# Side-chain swaps in a minibinder against a Paludisphaera helix-turn-helix regulator

The binder covered a largely helical surface on its target, a helix-turn-helix transcriptional regulator from Paludisphaera. Leucines, a valine, a proline and a tryptophan made much of this surface nonpolar, while polar side chains and a stretch of accessible backbone offered hydrogen bonds. The 94-residue minibinder met it mainly through helices 1 and 3.

Target sequence: MSCDGVEMGDSESHSAEWNELKREVSRRVREIRLELYGEHGGPMLASAIDVPYRNWVRYESGATMPGPALLRFLEVTGANPNWLLTGDGPRFSGQADQD

Starting binder sequence: QSPSSSSKELKEALQIFMLFLIQGDIDTPEEVEKYVEILEKLLKISDASKVISEEMIKLLERIAKLFAKQGKNEIAKILFRFVRILRRYKKKNQ

Predicted complex (target, then binder):
Amino acid sequence: MSCDGVEMGDSESHSAEWNELKREVSRRVREIRLELYGEHGGPMLASAIDVPYRNWVRYESGATMPGPALLRFLEVTGANPNWLLTGDGPRFSGQADQD
Amino acid sequence: QSPSSSSKELKEALQIFMLFLIQGDIDTPEEVEKYVEILEKLLKISDASKVISEEMIKLLERIAKLFAKQGKNEIAKILFRFVRILRRYKKKNQ
């Protein structure tokens, strides 16, 4: 007893698009780390945001950064959320609230 | 209400919301609805036409479509409704 005709219609292109969005964010996270901490600064940033270095390595490679880690990352680095999302505008929130 | 203060809050909150969606940090309908309700309250007291870009709305719509394609239809429905609300506020004559 089988319901035929529903096994066609692979959505691999849809999964690839989701992965592309995540990868773009991860790339920009890595760019922020490189600018602030340098090529070998992953362990220092991971320590500053209270995550194990092994997890940080995965976040830069496209793994999901948990919400608390993302918020600490934004706070510690001053990274601009819009730039992480889109690549547009300044990489850092700037000096809007320096006083 | 200060227009620049509430509008800055709306812009930032929307950006962080979208980051959470992309990263998978919020992935239940209940969590998504909670954030959308907060964003809608900010939207009502803000000048959305000055801080919400077409590119931001298109990105949110793209995210909603991706949830639908993954079978997360309740989340997608909430997000599509919110996209429609954002588009209406952006069209409003200020």

All structures and binding effects were evaluated in silico, and none was measured. At each step, a script made one or more swaps in the parent sequence, meaning the best design up to that point, and the variant was compared with that parent.

## Step 1: L66M

L66, in binder helix 3, rested against target E17 and W18. With methionine in its place, the binder was predicted to bind more weakly, and the swap was dropped. The variant could not be placed reliably on the target, so its contacts were unknown. Branched leucine may have fitted beside the tryptophan better than the more flexible methionine.

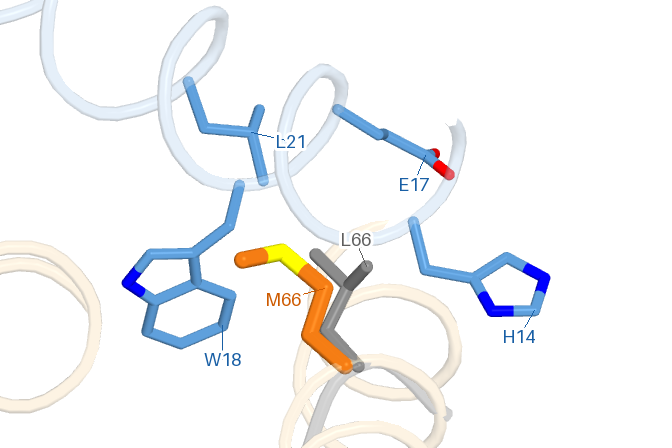
L66M laid onto the parent's pose, with the old side chain in gray, the new one in orange and target H14, E17, W18 and L21 in blue. The close-ups each come from a single predicted structure, whose polar contacts are dashed; the text counts only contacts that most of the models share.

## Step 2: G24L

G24, in the binder loop after helix 1, only grazed target T64. The modelled interaction got weaker with leucine, so glycine stayed. No dependable binding geometry emerged. The loop may have needed the backbone freedom of glycine, or lacked room for a bulky side chain.

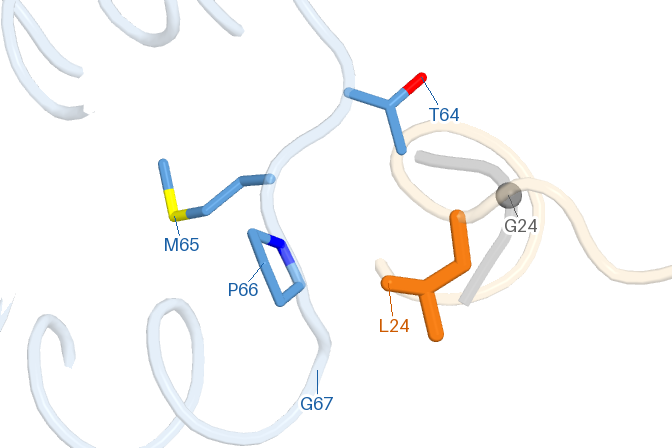
G24L beside target T64, M65, P66 and G67.

## Step 3: Q15S

Q15, in binder helix 1, lay against target P81, N82 and L85. Predicted affinity rose sharply with serine, and this variant became the parent sequence.

S15 kept target P81 and N82 but no longer reached L85. Binder K11 gained contact with target N82, and binder L19 with target L70, while binder Q23 traded its backbone hydrogen bond to target T64 for a packing contact. The shorter side chain probably let helix 1 settle more closely along the surface.

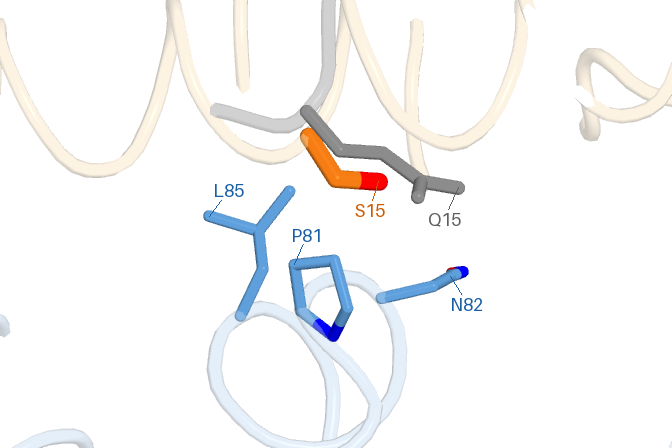
Q15S with target P81, N82 and L85.

## Step 4: I16Y

In the new parent sequence, I16 of helix 1 touched target L74 and P81. The swap to tyrosine was predicted to weaken binding and was discarded. The ring kept those neighbours and also reached target L71, but a salt bridge between binder K8 and target D97 disappeared. Accommodating the larger residue may have cost more than the added contact returned.

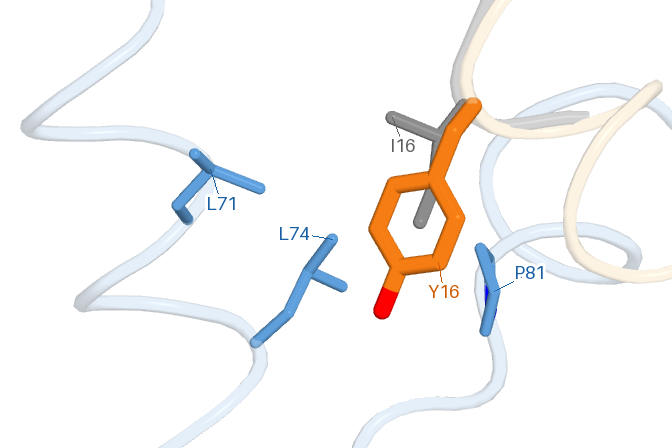
I16Y near target L71, L74 and P81.

## Step 5: L19S

L19, in binder helix 1, sat among target V25, L70, P81, L84 and L85. When it became serine, predicted affinity fell steeply, and the parent sequence was kept. The model found no reliable arrangement for the complex. A small polar side chain presumably left this hydrophobic pocket unfilled.

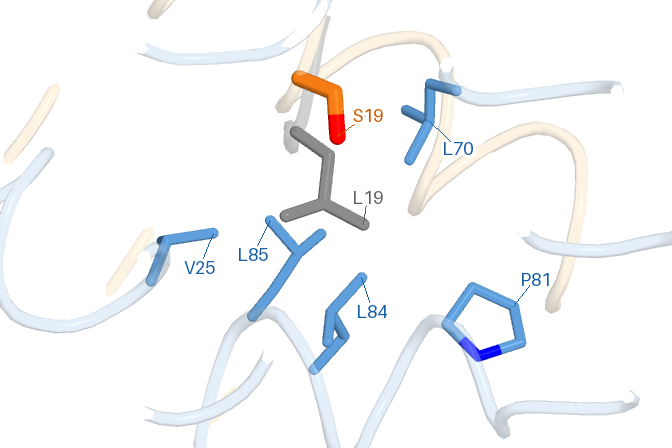
L19S among target V25, L70, P81, L84 and L85.

## Step 6: K11N and F20Y

Both swaps lay in binder helix 1, where K11 contacted target N82 and F20 covered target G67, L70 and L71. Predicted affinity was essentially unchanged, and neither was carried forward.

N11 only brushed target N82, Y20 kept target G67 and L70 but lost L71, and binder D25 stopped packing against target G67. The retained aromatic ring may have preserved enough of the fit, although the swaps were not tested separately.

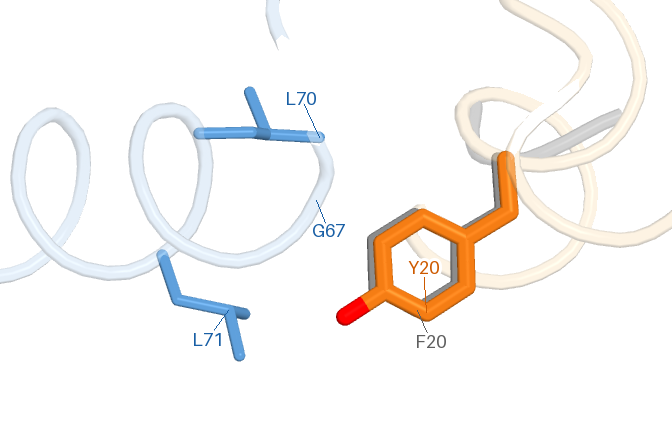
F20Y with target G67, L70 and L71.

## Step 7: K11H and L19H

Histidine replaced both binder K11, next to target N82, and binder L19, in the nonpolar pocket. This variant was predicted to bind far more weakly and was set aside.

H11 still met target N82. H19 kept all of the leucine's neighbours and added a hydrogen bond to the backbone of target P81. Binder M56 gained contact with target N82, but binder E55 came near the like-charged target D88, and binder F20 and D25 lost packing against target L70 and G67, respectively. Burial of a polar ring was a plausible main cost, though K11H could have contributed.

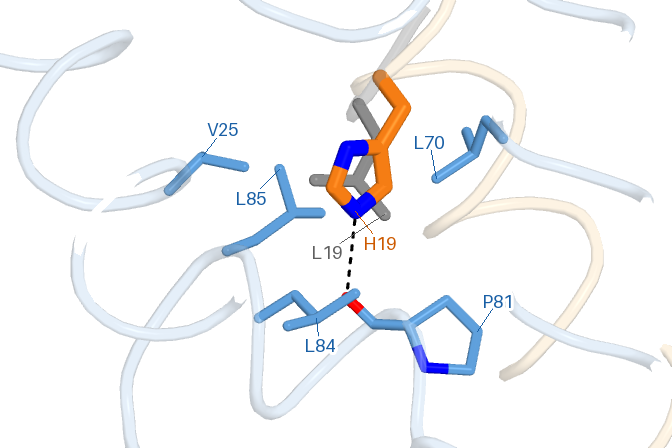
L19H surrounded by target V25, L70, P81, L84 and L85.

## Step 8: F20V

Binder F20, whose ring lay across target G67, L70 and L71, was changed to valine. Predicted affinity decreased, and phenylalanine was retained.

V20 made only glancing contact with target L70. Binder R62 gained a salt bridge with target E17, but the bridge from binder K8 to target D97 was lost, as was the packing of binder D25 against target G67. Valine was probably too short for a patch that either aromatic ring could reach.

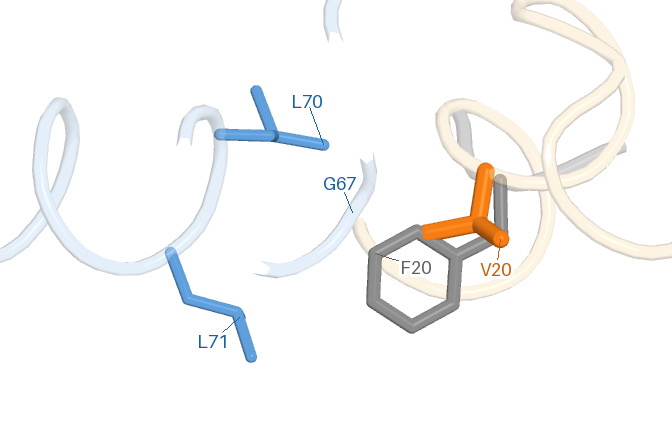
F20V next to target G67, L70 and L71.

## Step 9: L19E and F67N

Binder L19 occupied the hydrophobic pocket, and F67, in helix 3, leaned on target W18. With glutamate and asparagine in their places, the modelled interaction got much weaker, and both swaps were rejected.

The binder's position was too uncertain to assign contacts. A charge in the pocket would be costly, in keeping with the other polar replacements of L19, but losing the aromatic partner of target W18 may also have mattered.

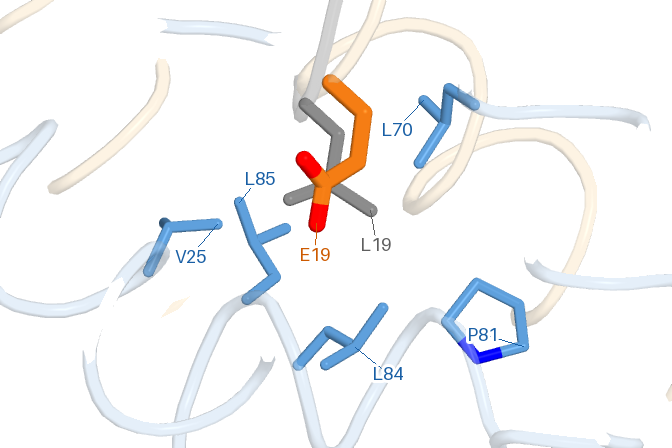
L19E with target V25, L70, P81, L84 and L85.

## Step 10: Q23H and Q70D

Q23, in binder helix 1, touched target T64 and hydrogen-bonded to the backbone of target M65, while Q70, in helix 3, lay against target W18. The double variant was predicted to bind more tightly and became the parent sequence, with Q15S still in place.

H23 gave up the hydrogen bond but nestled against target K22, V25, T64 and M65. D70 formed hydrogen bonds with target H14 and W18, whose ring NH groups can donate to a carboxylate. The broader packing, the new hydrogen bonds or both could have accounted for the gain.

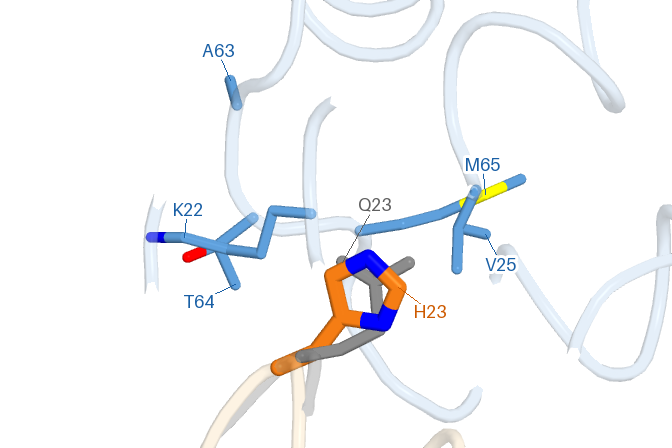
Q23H beside target K22, V25, A63, T64 and M65.

## Step 11: E12S

E12, in binder helix 1, contacted target P81. Serine left the modelled interaction about as strong as before, so the parent sequence stood. S12 scarcely reached the proline, which suggested that the glutamate's contact had contributed little.

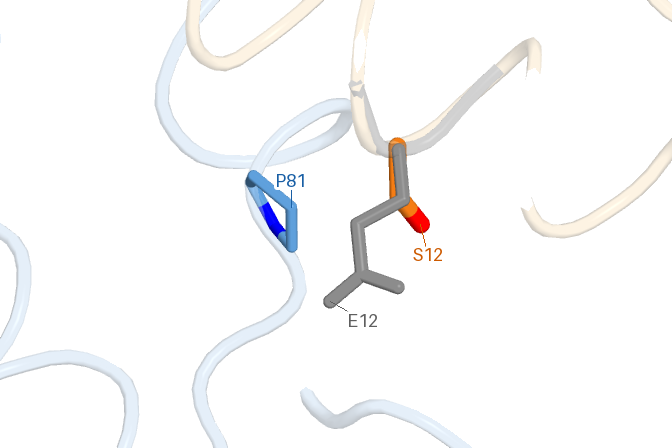
E12S near target P81.

## Step 12: K11Q

Binder K11, alongside target N82, was replaced by glutamine. The variant was predicted to bind about as tightly as its parent and was not adopted. Q11 maintained the contact, and binder K69 gained a backbone hydrogen bond to target H14. A positive charge at binder position 11 appeared dispensable.

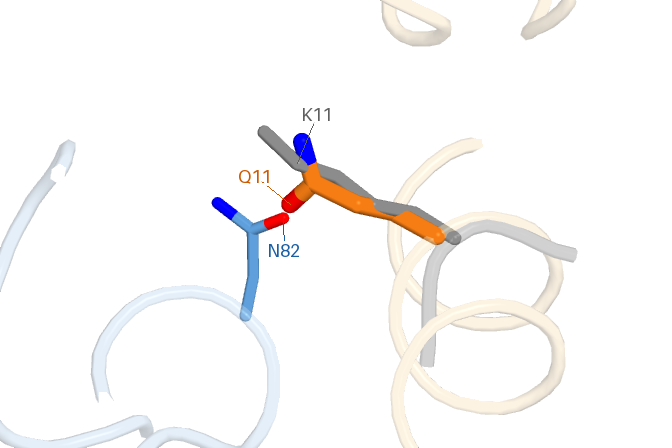
K11Q alongside target N82.

## Step 13: I22F and D70E

I22, in binder helix 1, sat against target L21 and K22, and binder D70 hydrogen-bonded to target H14 and W18. Enlarging them to phenylalanine and glutamate was predicted to weaken binding greatly, and the parent sequence was kept.

No trustworthy model of the complex resulted. The ring may have crowded the target helix, or the longer acid may have misplaced its carboxylate; the paired swaps could not distinguish these explanations.

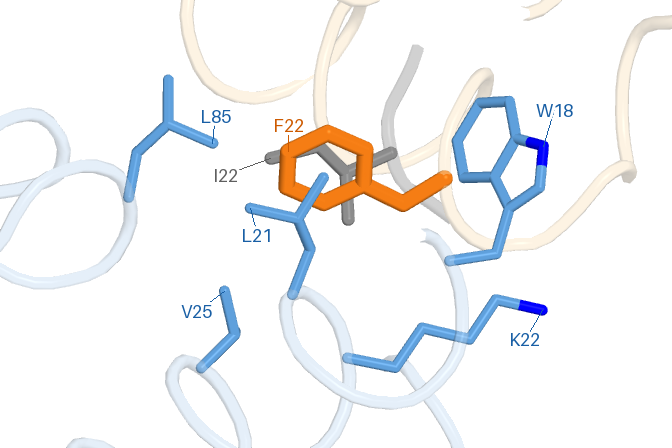
I22F with target W18, L21, K22, V25 and L85.

## Step 14: D25S

The binder loop residue D25 lay against target P66 and G67 and hydrogen-bonded to the G67 backbone. Predicted affinity held about level with serine, and the swap was not kept. S25 lost the packing but preserved the hydrogen bond, so a short polar side chain seemed sufficient, with or without a charge.

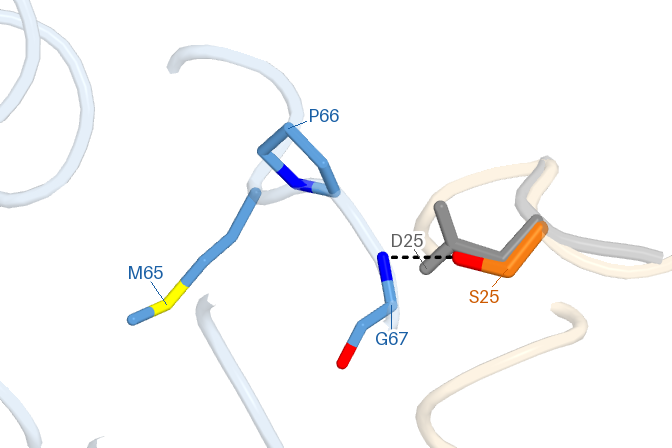
D25S beside target M65, P66 and G67.

## Step 15: E12S and L59I

Binder E12 adjoined target P81, and L59, in helix 3, touched target L85. Changing them to serine and isoleucine made no appreciable difference to predicted affinity, and the parent sequence remained.

S12 again only skimmed the proline, while I59 reached target T86 as well as L85. Since E12S alone had been neutral, L59I was probably close to neutral too.

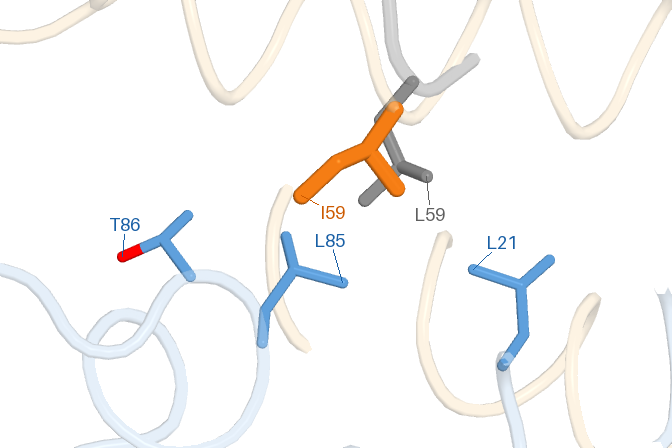
L59I near target L21, L85 and T86.

## Step 16: I16V

Binder I16, in contact with target L74 and P81, was shortened to valine. The modelled interaction stayed much the same, and isoleucine was retained. V16 touched only target P81. Together with I16Y, this suggested that the site tolerated a slight trim more readily than a large ring.

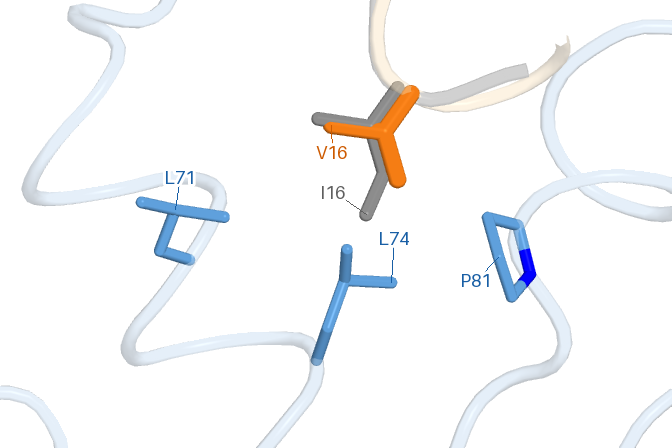
I16V with target L71, L74 and P81.

## Step 17: R62K

In the parent sequence, R62 of helix 3 rested against target L21. Lysine was predicted to leave binding roughly unchanged and was not carried forward. K62 hardly met the leucine, and binder K69 gained a backbone hydrogen bond to target H14. The arginine's packing thus seemed to be a minor contribution.

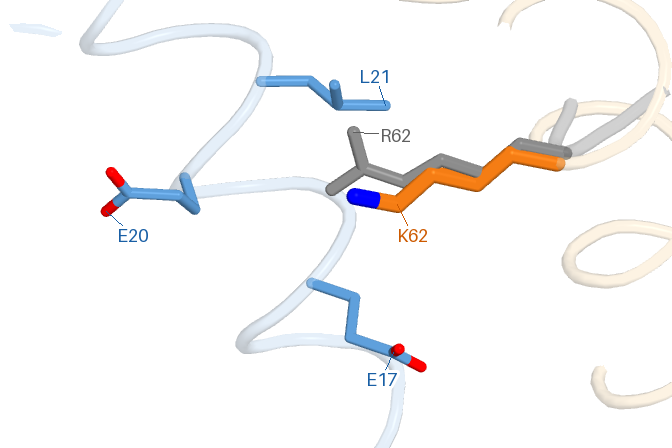
R62K next to target E17, E20 and L21.

## The final design: Q15S, Q23H and Q70D

The best design overall came from step 10 and carried Q15S, Q23H and Q70D. It was predicted to bind far more tightly than the starting binder, and its interface was modelled with confidence. In this complex, binder S15 also formed a hydrogen bond with target N82.

Final binder sequence: QSPSSSSKELKEALSIFMLFLIHGDIDTPEEVEKYVEILEKLLKISDASKVISEEMIKLLERIAKLFAKDGKNEIAKILFRFVRILRRYKKKNQ

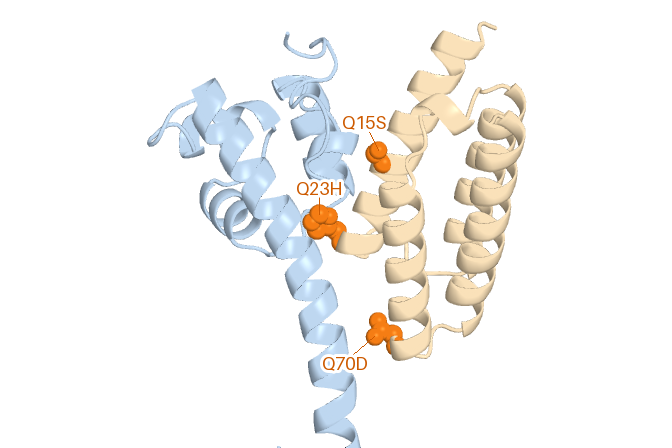
The whole final complex, with the target in pale blue, the binder in pale orange and the side chains that differ from the start as orange spheres.

## What the predictions favored against this target

The predictions favored a nonpolar centre on binder helix 1. Leucine at position 19 filled the pocket formed by target V25, L70, P81, L84 and L85, and an aromatic ring at position 20 covered target G67 and L70. Nearby, the small serine was strongly preferred to glutamine at binder position 15, and a compact branched residue suited position 16. Binder M18 and L59 lay against target L85, I22 against target L21 and K22, and I63, L66 and F67 around target W18, although M18 and I63 were never varied.

Around this centre, histidine at binder position 23 and aspartate at 70 were favored as a pair, the first packing between a target helix and loop, the second hydrogen-bonding to target H14 and W18. Either aspartate or serine at binder position 25 could engage the target G67 backbone. Binder positions 11, 12, 59 and 62 accepted modest swaps without predicted gain.

The clearest thing to avoid was a polar or charged residue at binder position 19, since every variant carrying one had much lower predicted affinity, even when the pocket contacts persisted. The predictions also disfavored tyrosine at binder position 16, valine at 20, leucine in place of the loop glycine at 24, methionine at 66, and the joint enlargement of residues 22 and 70.